# Design review: an antibody Fv against CutA

Target, the bacterial divalent-cation tolerance protein CutA: MEEGGNVTVLFTTVPDQETAVKIGEALVTESLAACCTIIPNVQSIYKWEGEVQHEAELLLMIKTTQVGYSELHDRLIELHPYGLPELLALPVPYGSEPYLEWIRESIR

Starting Fv: VH: EVKLLESGGGLVKPGGSLKLSCTASGIAFSRYTMSWVRQIPEKRLEWVASINDDSNTYYPDSVAGRFTISRDNVRNILYLQMSSLRSEDTALYYCARAVWFDYWGQGTLVTVSS VL: DIVMTQAAFSNPVTLGTSASISCRSTKSGSNPRVPPVLYWYLQKPGQSPQLLIYQNTLRASGVPNRFSSSGSGTDFTLRISRVEAEDVGVYYCAQRLENLYTFGGGTKLEIK

Here is the predicted structure of the unmutated complex.
Amino acid sequence: MEEGGNVTVLFTTVPDQETAVKIGEALVTESLAACCTIIPNVQSIYKWEGEVQHEAELLLMIKTTQVGYSELHDRLIELHPYGLPELLALPVPYGSEPYLEWIRESIR
Amino acid sequence: EVKLLESGGGLVKPGGSLKLSCTASGIAFSRYTMSWVRQIPEKRLEWVASINDDSNTYYPDSVAGRFTISRDNVRNILYLQMSSLRSEDTALYYCARAVWFDYWGQGTLVTVSS
Amino acid sequence: DIVMTQAAFSNPVTLGTSASISCRSTKSGSNPRVPPVLYWYLQKPGQSPQLLIYQNTLRASGVPNRFSSSGSGTDFTLRISRVEAEDVGVYYCAQRLENLYTFGGGTKLEIK
């Protein structure tokens, strides 16, 4: 039971593969994330000005820590083509402790 | 300490050209979008150019086709080449780090006058 | 195109009381995936502008919590509680839409 409390998974959506790769590479290279997983072929459905919208996008799943969130948030906003992108954080209450420790060790 | 230092301003006649420079230190310059923002003598601020880390450039209509932003990531220098200058371009030109403009230089004055 | 409107002067305030500065935009954005983003700057006399608020409501590093921003869509307010002498200057709002930026005309904060 472990130390899932300081590991977090973040989700953001991006418009295309090139953007997903650019952001994922920057976050991992700069040690802001341990891993970024690109999930292609998603559709976002939402209401805007009274009308239901459909957008084809990709989902970027980012593995990091609560302590690193603030710096990652700001860096993501700098890189993201949307001015106010989605960024949702989910805590990881437990998991494989060696894997959780690897995430913590990968973050600066 | 982040430091942005502009240079190259001066007096120029309408229709003339001028090239501004901004030397950056204390940041990993090549990672960031950099911008020029000018302050017109009535204290109004106006964004005039940005260049991102992939060297894509963006301009408002007021300067499009007349101004060119560029960067030298080896020497950490941001440039603004201005041509076909008009009296309306008279301003103090700041170098700033986008996307929030969280760091600004002190500005270099460009005066366009007959 | 975005036009950002601010009154040129705030109502004069007494030190230690609250001030509010309003900003209005002509555009709320074309869809929620690319909404415009609001920023606030303070330019003290003789200085370059400094960032106060980014991403609509987040305070920049070193900015005290007596500064706050609220609003959405086209109407925004910067609130300053317990105004200090060091708060004198011109406050600019700015909006980013995609890769384009527009500044308001600035509001001068006056102390009685």

Binder residues carry the prefix HC for the heavy chain or LC for the light chain, and residues without a prefix belong to CutA. Numbering runs sequentially along each chain and follows no antibody scheme. All structures and effects described here are predicted, and none rests on a measurement.

## The site

One side of the site is helical and largely charged, presenting K22, E30, D74, R75, I77 and E78. The other combines strand residues, including Y46, W48, E55 and E57, with a loop carrying Y82, G83 and L84.

In the starting design, the heavy chain covers the helices. HC R31 forms a salt bridge with E30, HC D53 and HC D54 pair with K22, and HC W100 lies against D74, I77 and E78. Nearby, LC Y54 hydrogen-bonds to D74, while LC Q55 touches I77 and bonds to the G83 backbone. CDR-L1 reaches the strands and loop, where LC P32 rests on Y46 and W48 and LC R33 pairs with E57 and E86.

Each variant is compared with the reference, the best design up to that point, which at first is the starting Fv.

## CDR-L1 and the helix carrying D74 and E78

Variant 1 combines LC N31→S and LC P35→V in CDR-L1, and the predicted effect is strongly positive. LC residue 31 only grazes Y46 and W48, whether it is asparagine or serine. LC P35 lies against L84, whereas the valine meets W48 and G83. Elsewhere in the loop, the backbone of LC P32 gains hydrogen bonds to the backbones of G83 and L84, while LC R33 gives up its contact with Y46 and its salt bridge to E57.

Removing a proline may free CDR-L1 to settle against the target's main chain, although the contributions of the two substitutions cannot be separated. Both are carried forward in the new reference.

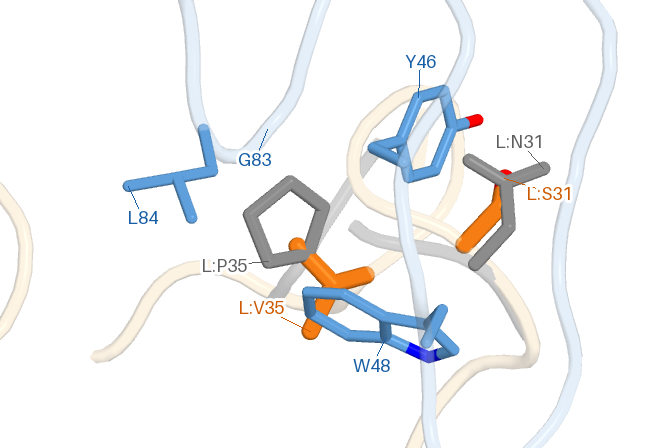
LC P35→V and LC N31→S near Y46, W48, G83 and L84, with old side chains in gray, new ones in orange and target residues in blue. Only one of the repeated predictions is pictured each time, with dashes for its possible hydrogen bonds; the text goes by what most predictions agree on, which may be fewer bonds.

Variant 2 makes HC V99→P in CDR-H3 and LC Y54→I in the framework, with a large negative predicted effect. The proline keeps the valine's contact with E78. The isoleucine, shorter than tyrosine and lacking a hydroxyl, loses both the packing and the hydrogen bond to D74. HC Y32 also shifts from E78 to R75, and HC D102 comes close to the similarly charged E78. The lost hold on D74, charge repulsion and a constrained CDR-H3 could each contribute. Neither substitution is kept.

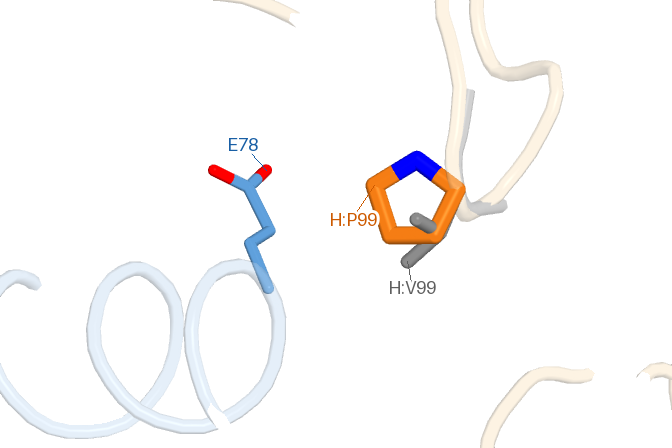
HC V99→P beside target residue E78.

For variant 3, LC P32→Y alone, the predicted effect is positive. Tyrosine preserves the proline's contacts with Y46 and W48 and its backbone hydrogen bonds to G83 and L84. It also packs against E57, Y82 and L84 and forms a hydrogen bond to E57. A large ring with a polar tip appears well suited to a surface where aromatic and aliphatic groups sit beside a carboxylate. This variant becomes the reference.

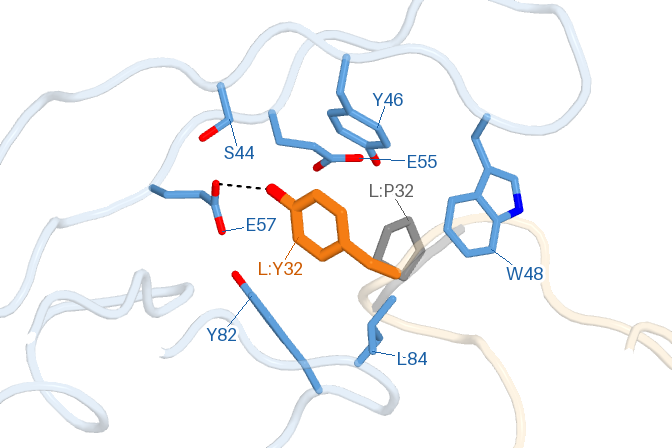
LC P32→Y among target residues Y46, W48, E57, Y82 and L84.

## CDR-H2 and the aromatic patch at Y46 and W48

Variant 4 introduces HC S55→G in CDR-H2, and its predicted effect is about neutral. Neither residue makes lasting contact with CutA, so removing the side chain has no evident consequence at the interface. The reference keeps its serine.

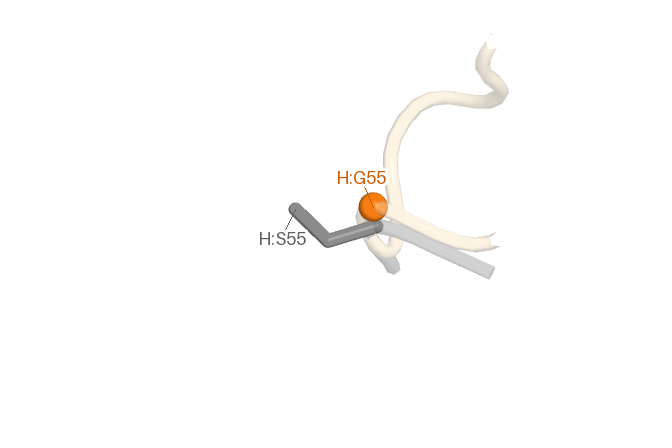
HC S55→G, with no target residue near enough to be drawn.

Pairing HC D53→N with LC Y32→L in variant 5 gives a negative predicted effect. The neutral asparagine loses the salt bridge to K22. Leucine still lies against Y46, W48 and L84, keeps the backbone bond to L84 and gains a backbone hydrogen bond to Y46. However, it no longer engages E57, Y82 or G83, and HC W100 loses contact with I77. Either the missing charge or the smaller side chain could account for the decline, and the reference stands.

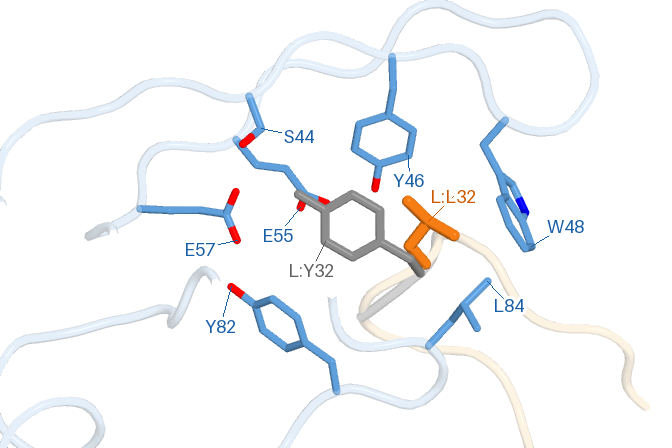
LC Y32→L with target residues Y46, W48, E57, Y82 and L84.

Variant 6 carries only LC Y32→V. The predicted effect is negative. Valine retains contact with Y46 and W48 but loses the rest of the tyrosine's interactions, including the backbone bonds to G83 and L84. As a single substitution, it shows that tyrosine is preferred here to a small hydrophobic residue, probably because the ring spans the gap between the target's strands and loop. LC Y32 stays.

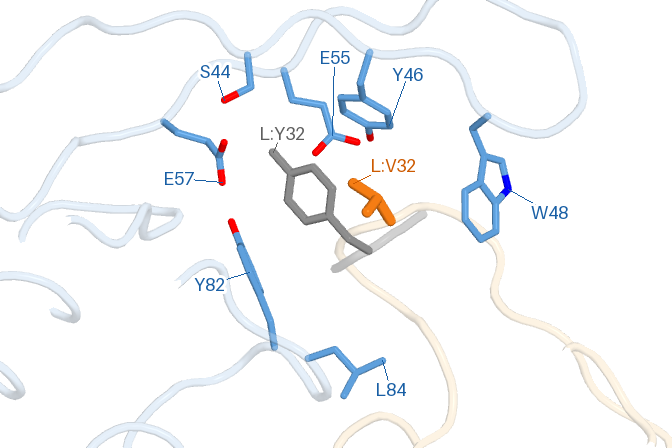
LC Y32→V shown against Y46, W48, E57, Y82 and L84 of CutA.

In variant 7, LC S30→L and LC Y32→D together have a strongly negative predicted effect. LC S30 only brushes W48, and the leucine finds no stable partner. Aspartate touches Y46 and W48 and hydrogen-bonds to Y46, but abandons E57 and the target loop. LC R33 and LC V35 also lose their contacts with G83, although LC V37 gains one with L84. A short, charged side chain is plausibly a poor match for aromatic surroundings close to E57, though the leucine may share the blame. Both substitutions are dropped.

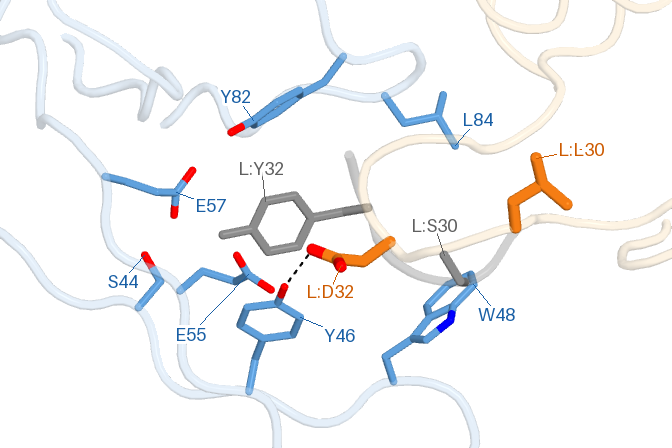
LC Y32→D and LC S30→L near target residues Y46, W48, E57, Y82 and L84.

Variant 8 joins HC D53→N to LC V34→N, and the predicted effect is negative by a wide margin. In the reference, HC D53 pairs with K22, while LC V34 in CDR-L1 has no persistent target contact. The variant cannot be placed reliably on CutA, so there are no new contacts to explain the result. Losing the charge opposite K22 and disturbing the shape of CDR-L1 are only possibilities. The reference is unchanged.

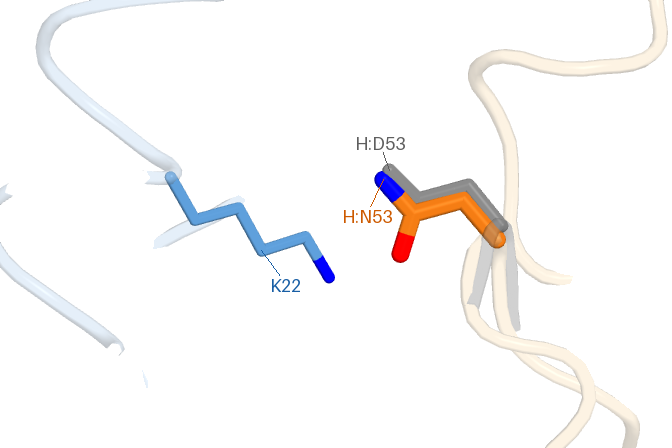
HC D53→N near target residue K22, with the variant superimposed on the reference pose.

## The charged helices and the interface margins

Variant 9 contains HC R31→H in CDR-H1 and LC S31→F in CDR-L1. Its predicted effect is large and negative. Histidine keeps the packing against E30 and the backbone hydrogen bond to R75, but offers E30 a hydrogen bond in place of a salt bridge, consistent with its mostly neutral state. The phenylalanine makes only glancing contact with W48.

Around it, LC Y32 loses its packing against E57 and its backbone bond to L84, and LC R33 loses its backbone bond to G83, while LC V37 picks up L84. Both sides of the interface therefore seem to suffer, and neither substitution is retained.

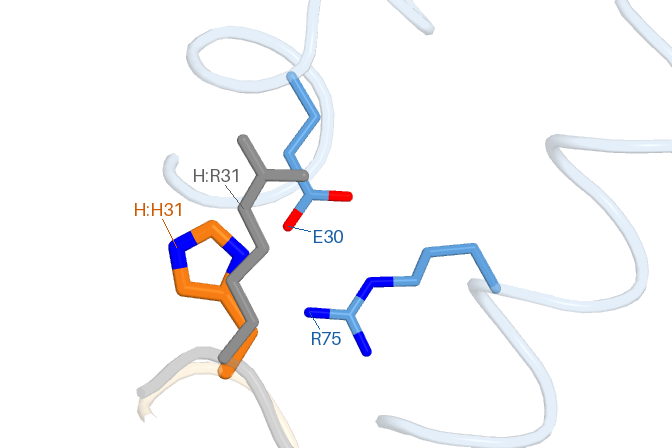
HC R31→H with target residues E30 and R75.

With HC D53→S and LC S31→P, variant 10 has a strongly negative predicted effect. Serine does not replace the salt bridge to K22. Proline sits more closely against W48 than LC S31 does, but its neighbor LC Y32 loses its interactions with E57 and its backbone bond to G83. The proline may gain a local contact at the price of misaligning the tyrosine, though that cost cannot be separated from the loss at K22. The reference stays in place.

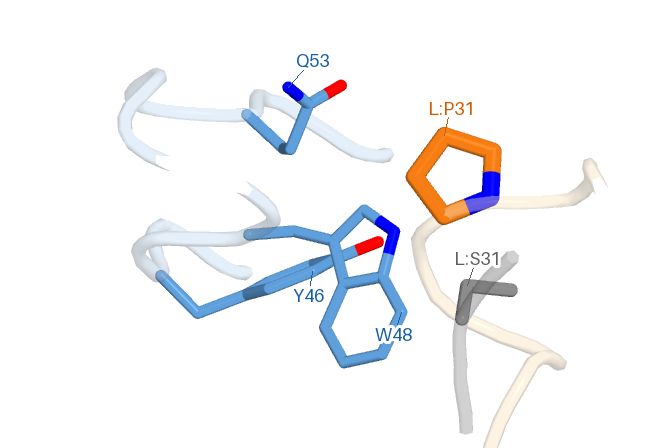
LC S31→P near target residues Y46, W48 and Q53.

Variant 11 makes LC T57→S in CDR-L2 and LC E98→G in CDR-L3, and the predicted effect is negligible. Neither position engages CutA consistently before or after substitution, which probably explains the tolerance. The pair is not carried forward.

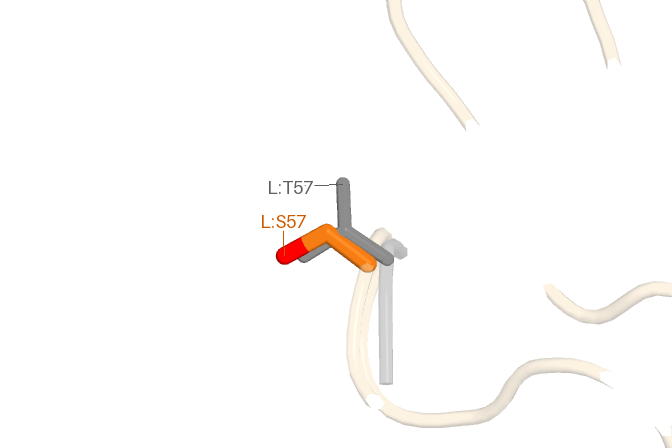
LC T57→S, with no CutA residue within drawing distance.

## The light-chain loops and CDR-H2

For LC S31→T with LC P35's replacement changed again, LC V35→G, the predicted effect in variant 12 is strongly negative. Threonine exchanges faint contact with Y46 and W48 for equally faint contact with L84. In the reference, LC V35 fits against W48, G83 and L84, whereas glycine scarcely reaches G83. LC Y32 also loses its packing against E57 and Y82 and its backbone bond to G83. Glycine removes nonpolar bulk and adds flexibility, which may leave the tyrosine unsupported, although a contribution from threonine cannot be excluded. The variant is set aside.

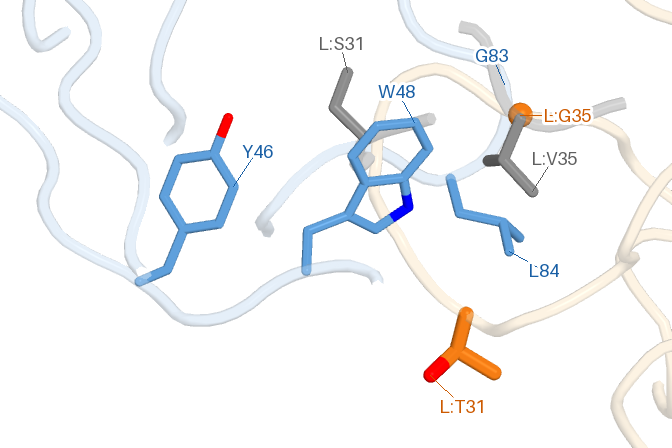
LC V35→G and LC S31→T beside target residues Y46, W48, G83 and L84.

Variant 13 couples LC G29→P with LC Y32→F, and a large negative effect is predicted. LC G29 makes a backbone hydrogen bond to W48 that disappears with proline, a residue with no amide hydrogen and little backbone freedom. Phenylalanine stays on Y46 and W48 and touches E55, but loses E57, Y82 and the interactions with G83 and L84. The backbone bond from LC R33 to G83 goes too. The tyrosine hydroxyl may help orient the ring, but the proline could also displace the loop by itself. Neither change is adopted.

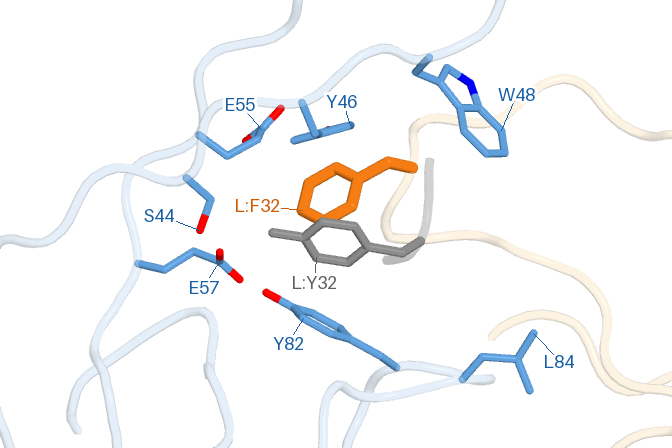
LC Y32→F among target residues Y46, W48, E55, E57, Y82 and L84.

Variant 14 is LC E98→G on its own, with an essentially neutral predicted effect. Neither glutamate nor glycine holds a contact with CutA, in agreement with variant 11. HC R31 loses its backbone hydrogen bond to R75 at no apparent cost. The reference retains LC E98.

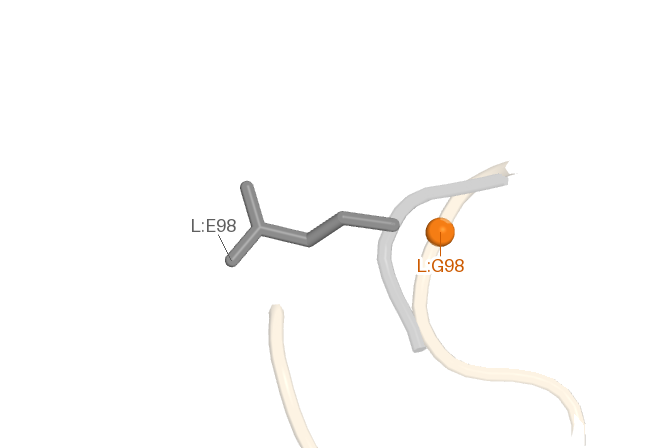
LC E98→G, with no target residue close enough to appear.

Variant 15 combines HC N52→V in CDR-H2 with LC Y32→D, and the predicted effect is strongly negative. In the reference, HC N52 merely skims K22, while LC Y32 bridges the strands and loop. No dependable binding arrangement emerges for the variant, so its contacts cannot be interpreted. The result agrees with variant 7 in suggesting that aspartate is a poor replacement for this tyrosine, but each includes another substitution. The reference holds.

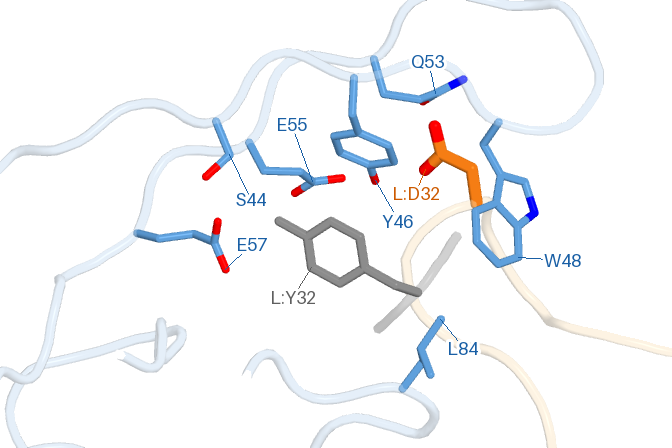
LC Y32→D near target residues Y46, W48, E55, E57 and L84, with the variant superimposed on the reference pose.

## The whole interface

The best design is variant 3, which carries LC N31→S, LC P32→Y and LC P35→V with an unchanged heavy chain. Relative to the start, the predicted effect is strongly positive, and confidence in the modelled interface is moderate.

Final Fv: VH: EVKLLESGGGLVKPGGSLKLSCTASGIAFSRYTMSWVRQIPEKRLEWVASINDDSNTYYPDSVAGRFTISRDNVRNILYLQMSSLRSEDTALYYCARAVWFDYWGQGTLVTVSS VL: DIVMTQAAFSNPVTLGTSASISCRSTKSGSSYRVVPVLYWYLQKPGQSPQLLIYQNTLRASGVPNRFSSSGSGTDFTLRISRVEAEDVGVYYCAQRLENLYTFGGGTKLEIK

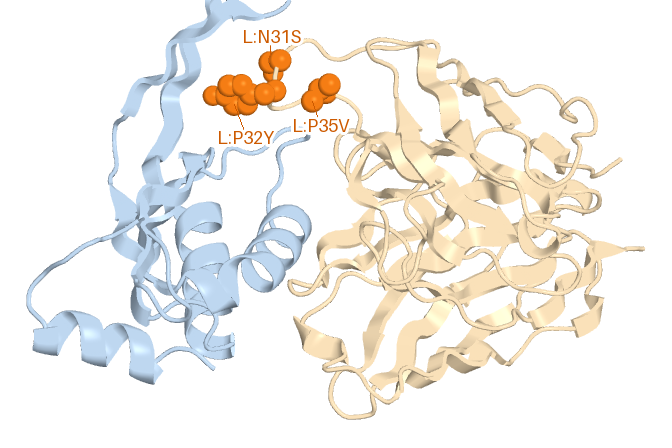
The final complex, with CutA in pale blue, the Fv in pale orange and side chains that differ from the start as orange spheres.

Against the strands and loop of CutA, the predictions favor a CDR-L1 that combines side-chain packing with backbone hydrogen bonds to G83 and L84. The clearest preference is for tyrosine at LC 32, where it meets Y46, W48, Y82 and L84 and hydrogen-bonds to E57. Serine at LC 31 and a compact hydrophobic valine at LC 35 are favored as a pair. LC G29 adds a backbone bond to W48, LC R33 pairs with E55 and engages Y82 and G83, and LC V37 rests on G83.

On the helices, the favored design keeps complementary charges: acidic HC D53 and HC D54 opposite K22, and basic HC R31 opposite E30. The aromatic HC Y32, HC W100 and LC Y54, together with HC V99 and LC Q55, cover the stretch from D74 to E78. Support for individual positions is weaker here, because these residues are either never varied or changed only alongside another.

The predictions argue against smaller or acidic replacements for LC Y32. On the evidence of paired substitutions, they also caution against neutralizing HC R31 or HC D53, replacing LC Y54, stripping the side chain from LC V35, and placing proline or bulky residues at LC 29 to 31. The substitutions at HC 55, LC 57 and LC 98, which lie off the interface, make little predicted difference.